# Designing an antibody Fv against a YlbF family regulator

The target is a YlbF family regulator from Lachnospiraceae.

Target sequence: MSQIEDAMDGLMTAIRNSEEFIRYQAIKEKVHGFPKLESQITEFRKKNYLLQNSQGTVDLYEETDRMENEYREFRKNPMVSEYLAAENALCKIMQQINWTLIEGLEFEVGFEES

Starting heavy (HC) and light (LC) chains, each numbered sequentially: VH: QVQLVQSGAEVKKPGSSVKVSCKASGGSIRNYNISWVRQAPGQGLEWMGWIIPALGKTNYAQKFQGRVIITADESSNTAYMELNSLKSEDTAVYYCAKLGVRIIIEDGELKIPLDIIWGQGTMVTVSS VL: DIVLTQTPLSLPVSLGDQASISCRSSQSLVRKYGNTHLHWYLQKPGQSPKLLIYKVSDRASGVPDRFSGSGSGTDFTLKISRVEAEDLGVYFCSQGLTSYIQTFGAGTKLELK

Predicted complex (target, then binder):
Amino acid sequence: MSQIEDAMDGLMTAIRNSEEFIRYQAIKEKVHGFPKLESQITEFRKKNYLLQNSQGTVDLYEETDRMENEYREFRKNPMVSEYLAAENALCKIMQQINWTLIEGLEFEVGFEES
Amino acid sequence: QVQLVQSGAEVKKPGSSVKVSCKASGGSIRNYNISWVRQAPGQGLEWMGWIIPALGKTNYAQKFQGRVIITADESSNTAYMELNSLKSEDTAVYYCAKLGVRIIIEDGELKIPLDIIWGQGTMVTVSS
Amino acid sequence: DIVLTQTPLSLPVSLGDQASISCRSSQSLVRKYGNTHLHWYLQKPGQSPKLLIYKVSDRASGVPDRFSGSGSGTDFTLKISRVEAEDLGVYFCSQGLTSYIQTFGAGTKLELK
Repeated sequence: MSQIEDAMDGLMTAIRNSEEFIRYQAIKEKVHGFPKLESQITEFRKKNYLLQNSQGTVDLYEETDRMENEYREFRKNPMVSEYLAAENALCKIMQQINWTLIEGLEFEVGFEES
Repeated sequence: QVQLVQSGAEVKKPGSSVKVSCKASGGSIRNYNISWVRQAPGQGLEWMGWIIPALGKTNYAQKFQGRVIITADESSNTAYMELNSLKSEDTAVYYCAKLGVRIIIEDGELKIPLDIIWGQGTMVTVSS
Repeated sequence: DIVLTQTPLSLPVSLGDQASISCRSSQSLVRKYGNTHLHWYLQKPGQSPKLLIYKVSDRASGVPDRFSGSGSGTDFTLKISRVEAEDLGVYFCSQGLTSYIQTFGAGTKLELK
């Protein structure tokens, strides 16, 4: 039983009790009840990632217009809006934790130029 | 979150050349279309050309054809604009820029706005 | 080639005034899926242009609702319902019909009388 293990358990409990995590789990569970919508959320996120990483080789105005048109009903679905908003809020929490652990300790072992 | 950071201000004599750098962070310049746009004091924005490093393609505005060279160095993640045979009317702020994609939620609707991500600008003064 | 014509080129105002800026395109800016790609930027002194309004009427994030855009076809208008000191600067329209950053209006300088 290490002090680090006890602290990790405490952090996990705090995250699970946070408004952000509860919000995310609630909408994730609701979306899971709609497999087609869940699949669309996954597909949309993949397309957005590809768009962000291939911008110079595509017509961005046309591609974003196409994406808005293909996802016309998806974009207006309040479950989608809530899913993405809840995910973003939780991601901000996770980024803050990562920042605290990595940058807050300042003198991290094993840094190499990759 | 892509940022474009440009080289510092330069003072040049007529007939000389200038090479302005534009370093990208937050992504690989290989994947971008980088445009160069200049603005003379008190004037509007004037497009000079663009480069798409992944395709090895450049395109220059007719006004600058033969005087401008736009390149990219993927190892340093940096684009360059070189303007030759400088004249006093080439005195301007030179910007690199790219289109950026953003996902936002406004009034309960998901939107995908495009915005121009600008470098901070490089003042080039051509004086005798 | 697409030409964007802005009027006026200079717009002197008092704080609290309503302001109106026009942009006319030499051709339609409607793309394949029906969106009209006319965009407005504000450039403050010593800064790069910042997106204000996209696709005719959609406000960019953080832009106050005193800014509104309208228009159709080839004629577009940016309105400021009550000018504040932070609104001073040069306003540019731009087009998104082509896939690259290429075309801007000449600019409209919003300045104090």

All structures and outcomes here are model predictions, plausible but untested by experiment.

## CDR-H3 and the surrounding loops

HC L110→V: probably a better binder than the starting design. In CDR-H3, the leucine rests against target F44, R75 and L84, while its backbone hydrogen-bonds to R75. Valine preserves all of this and adds S81, and nearby HC I105 now reaches target L84. The shorter side chain may let the loop settle more snugly, although a few contacts elsewhere disappear. This variant becomes the reference, the design that new mutations are built on and compared with.

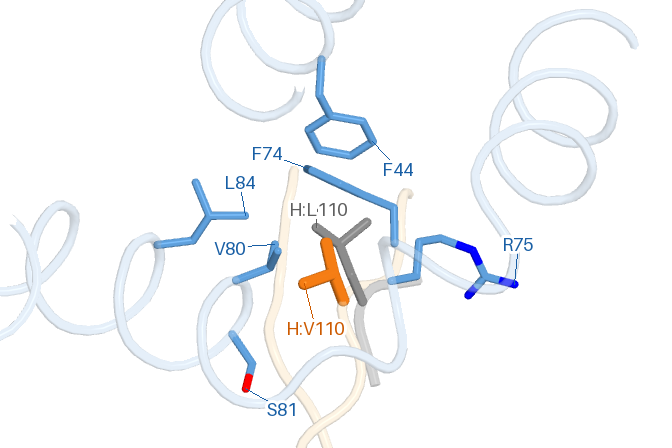
HC L110→V beside target F44, R75, S81 and L84, with the old side chain in gray, the new one in orange and target residues in blue. The close-ups each come from a single predicted structure, whose polar contacts are dashed; the discussion ignores those that don't recur across predictions.

With HC G27→H + HC L114→D, predicted affinity falls sharply. G27, in CDR-H1, has no lasting contact with the target, whereas L114, in CDR-H3, lies against target L60, Y61 and T64. The model cannot place the variant reliably. Burying a charge on that largely hydrophobic patch is a plausible cause, though losing a flexible glycine could also matter. The reference stays.

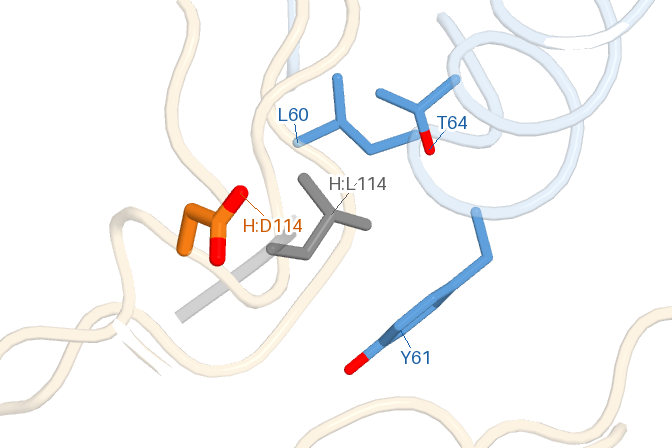
HC L114→D, laid onto the reference pose, near target L60, Y61 and T64.

With HC G26→N + LC R31→W in place, the modelled binder appears to underperform the reference badly. G26 makes no consistent contact, but R31, in CDR-L1, forms a salt bridge with target D59 and leans on Y61. Again no dependable pose emerges. Tryptophan cannot replace that charge pairing, which may explain the loss, but neither mutation is tested alone. Both are dropped.

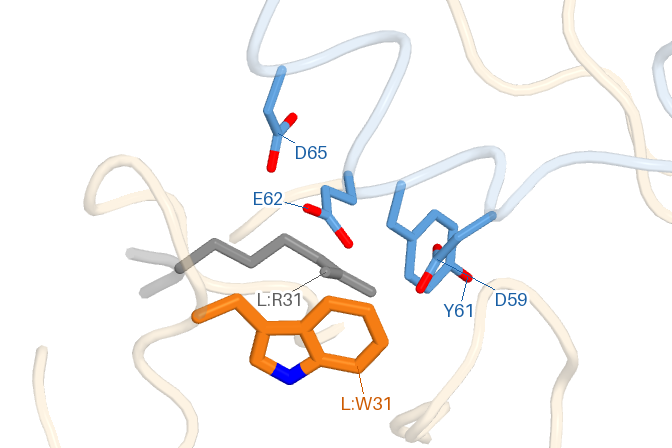
LC R31→W near target D59, Y61, E62 and D65.

HC L55→I + HC V110→H: probably a much worse binder. In CDR-H2, isoleucine loses the leucine's contact with target T57. Histidine at 110 still touches target F44, but gives up S81, L84 and the backbone hydrogen bonds to R75, turning to M67, Y71 and a hydrogen bond with N48. The whole pose shifts, suggesting that a polar ring is a poor substitute for the small aliphatic anchor. The reference is unchanged.

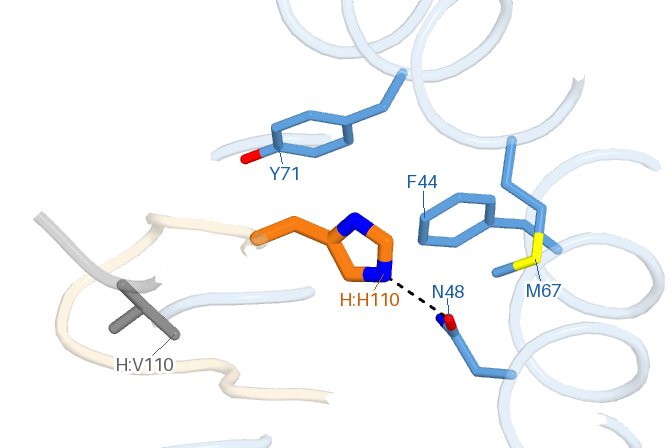
HC V110→H near target F44, N48, M67 and Y71, with the old binder laid onto the new pose.

With LC Y33→L + LC H39→I, computed affinity drops steeply. The CDR-L1 tyrosine spans target D65, R66 and N69, and leucine reaches only D65 and R66. Isoleucine at 39 loses the histidine's contact with target Y61. Both replacements are purely hydrophobic and probably cover this polar stretch of helix less well. Neither is kept.

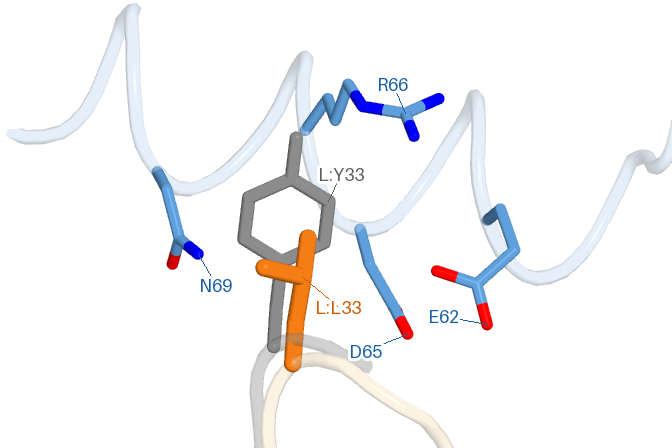
LC Y33→L near target E62, D65, R66 and N69, with the old binder laid onto the new pose.

## Around target Q55 and Y61

With HC G100→T + HC V101→H in place, the binder is predicted to outbind the reference. In CDR-H3, G100 has no stable contact, while V101 touches target L60 and T64 and makes a backbone hydrogen bond to Q52. Threonine adds a hydrogen bond to target Q55. Histidine gives up L60 and that backbone bond, but hydrogen-bonds to N48 and Q55 and nestles against L51, Q52 and T64.

Asparagine and glutamine side chains both donate and accept hydrogen bonds, so polar partners plausibly suit this corner. LC Q102 also gains a hydrogen bond to target Y61. The credit belongs to the pair, and both mutations enter the new reference.

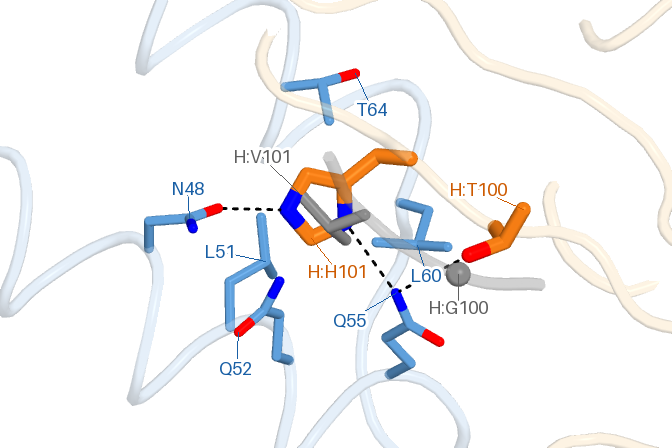
HC G100→T + HC V101→H among target N48, L51, Q52, Q55, L60 and T64.

HC L114→A + LC K55→E: probably a far weaker binder. The model finds no convincing arrangement for the complex. Alanine is likely too short to cover target L60, Y61 and T64 as leucine does. In CDR-L2, K55 forms a salt bridge with target E68, which glutamate would be expected to repel. Either change could be responsible, and both are discarded.

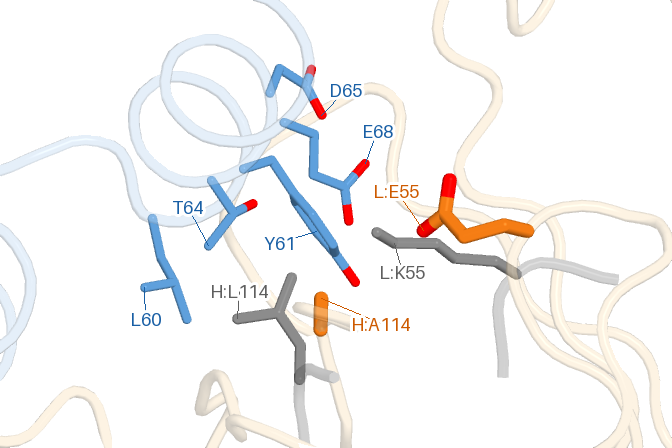
HC L114→A + LC K55→E near target L60, Y61, T64, D65 and E68.

With HC N33→H + HC L114→Y, predicted affinity falls. Histidine in CDR-H1 touches target G56, just as asparagine does. Tyrosine stays against target Y61 and T64 and hydrogen-bonds to T64 and D65, but loses L60, while LC S99 loses target D59. The new hydrogen bonds apparently fail to compensate, so the reference stands.

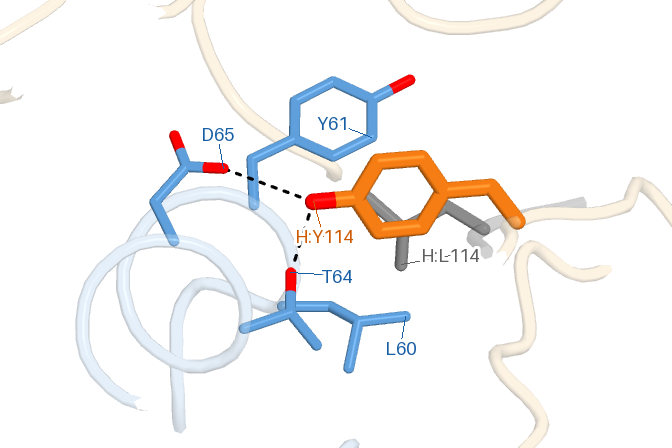
HC L114→Y beside target L60, Y61, T64 and D65.

## The patch at target F44 and M67

With HC I112→W + LC H39→F in place, the binder appears to trail the reference by a wide margin in the model. In CDR-H3, I112 fits against target F44, T64, M67 and E68, with a backbone hydrogen bond to E68. Tryptophan keeps the side-chain contacts, reaches R75 and hydrogen-bonds to N48, but loses the backbone bond. Phenylalanine at LC 39 firms up a marginal contact with target Y61.

Meanwhile, HC H101 loses its hydrogen bond to target N48, HC I103 loses F44 and HC V110 loses S81. The large ring may gain its contacts at its neighbors' expense. The variant is set aside.

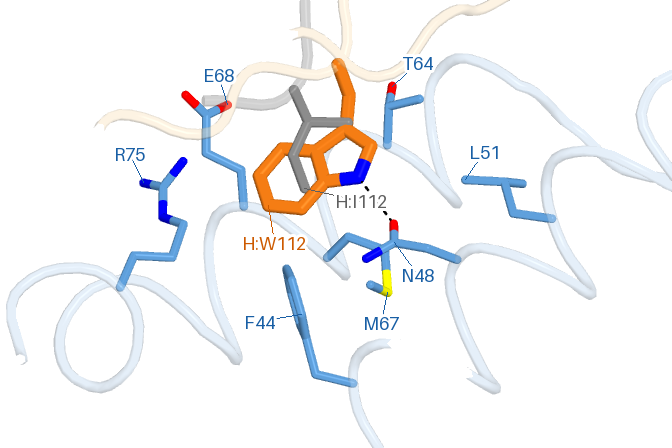
HC I112→W among target F44, N48, T64, M67, E68 and R75.

HC Y32→L + HC I112→F: probably a much poorer binder. HC position 32 only grazes target G56 with either side chain. Phenylalanine retains target F44, M67 and E68, but loses T64 and the backbone bond to E68, and HC V110 comes away from F44. A ring again seems to unsettle the loop, though Y32→L may contribute. Neither mutation carries forward.

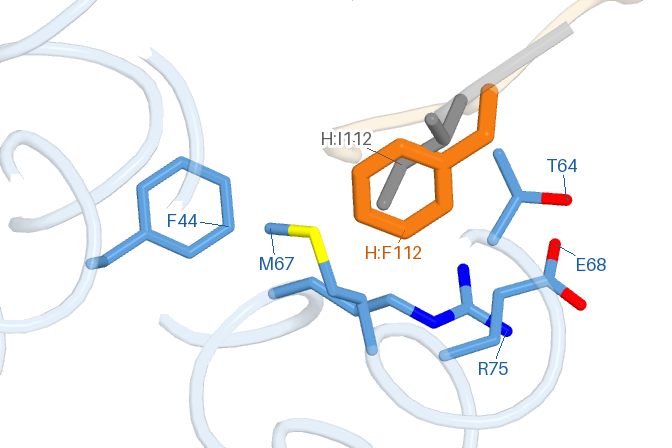
HC I112→F beside target F44, T64, M67, E68 and R75.

## Along CDR-H3 and into CDR-L3

With HC L114→E, expected affinity plunges. This single mutation is enough to leave the model without a reliable pose. Leucine's place against target L60, Y61 and T64 probably cannot accommodate a carboxylate, which is costly to strip of water and would sit near acidic target D65. Leucine stays.

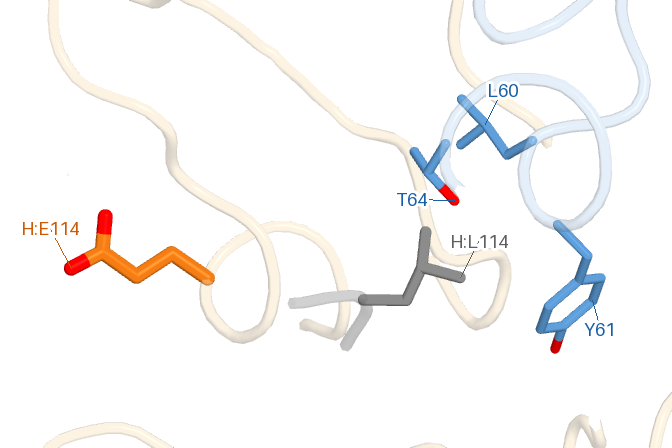
HC L114→E, laid onto the reference pose, near target L60, Y61 and T64.

With HC H101→A + HC V110→L in place, the binder is predicted to underperform the reference. Alanine loses the histidine's hydrogen bonds to target N48 and Q55 and its side-chain packing, leaving only a backbone bond to Q52. Leucine at 110 keeps the hold on target R75 but loses S81, mirroring the first variant. Both changes plausibly contribute, and the reference remains.

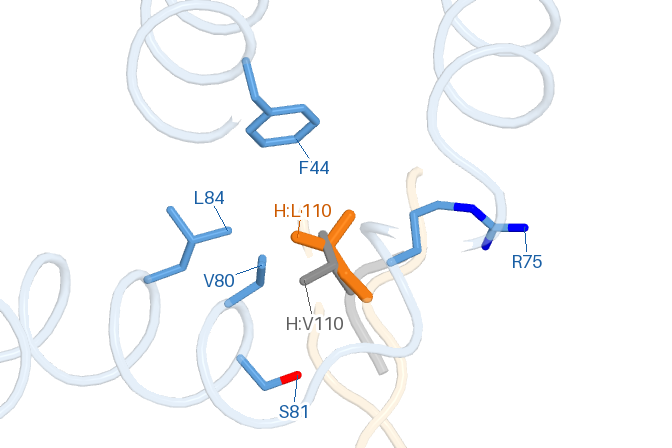
HC V110→L beside target F44, R75, S81 and L84.

HC K98→R + HC L114→F: probably a far worse binder. K98 hydrogen-bonds to target Q55, and L114 covers target L60, Y61 and T64. Although the mutations preserve charge and hydrophobicity respectively, the model cannot settle on a pose. Tyrosine at 114 does yield one, so ring size alone is an incomplete explanation and the cause stays unclear. Both are dropped.

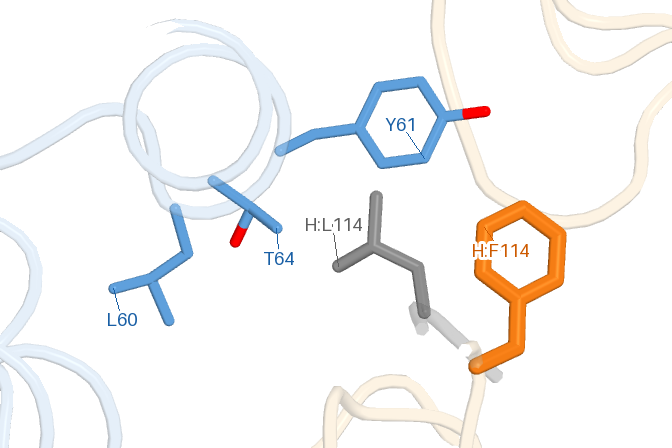
HC L114→F near target L60, Y61 and T64.

With HC I112→Y + LC S99→H, modelled affinity falls a long way. In CDR-L3, histidine touches target D59 as serine does. Tyrosine at 112 gains target L51 and a hydrogen bond to N48, but loses F44 and the backbone bond to E68. HC V110 also loses a backbone bond to target R75. All the aromatics tried at 112 forfeit the E68 bond, suggesting a poor fit, though each comes with another mutation. The reference holds.

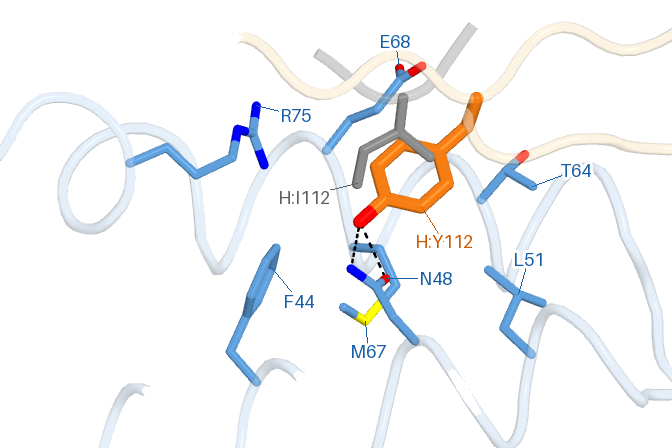
HC I112→Y among target F44, N48, L51, T64, M67 and E68.

## The whole interface

The best design overall carries HC G100→T + HC V101→H + HC L110→V. It is predicted to bind far better than the starting design, with a confidently modelled interface.

Final sequences: VH: QVQLVQSGAEVKKPGSSVKVSCKASGGSIRNYNISWVRQAPGQGLEWMGWIIPALGKTNYAQKFQGRVIITADESSNTAYMELNSLKSEDTAVYYCAKLTHRIIIEDGEVKIPLDIIWGQGTMVTVSS VL: DIVLTQTPLSLPVSLGDQASISCRSSQSLVRKYGNTHLHWYLQKPGQSPKLLIYKVSDRASGVPDRFSGSGSGTDFTLKISRVEAEDLGVYFCSQGLTSYIQTFGAGTKLELK

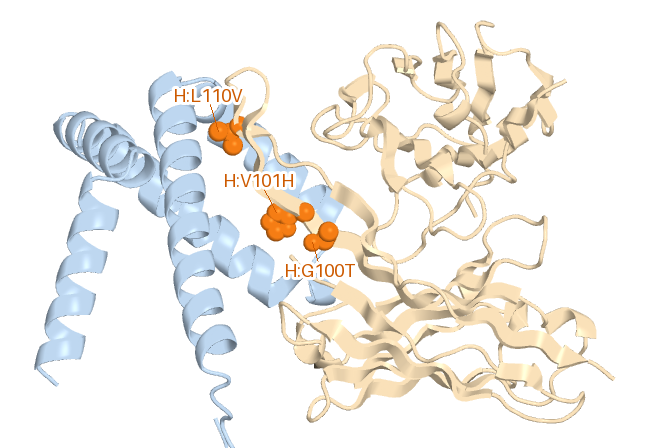
The final complex, with the target in pale blue, the binder in pale orange and side chains that differ from the start as orange spheres.

The predictions favor a CDR-H3 that lays aliphatic side chains on the target's hydrophobic patches: valine at HC 110 by F44 and L84, isoleucine at HC 112 by F44 and M67, and leucine at HC 114 by L60 and Y61. They also favor intact backbone hydrogen bonds to target R75 and E68. Around target N48 and Q55, polar partners are preferred, supplied by HC T100 and H101 alongside HC K98.

On the light chain, the predictions support keeping LC R31 and K55 as positive partners for target D59 and E68, and LC Y33 across target D65, R66 and N69, although that evidence comes from paired mutations. The clearest thing to avoid is an acidic residue at HC 114. Rings at HC 110, 112 or 114 also appear only in variants predicted to bind worse, even when they bring new hydrogen bonds.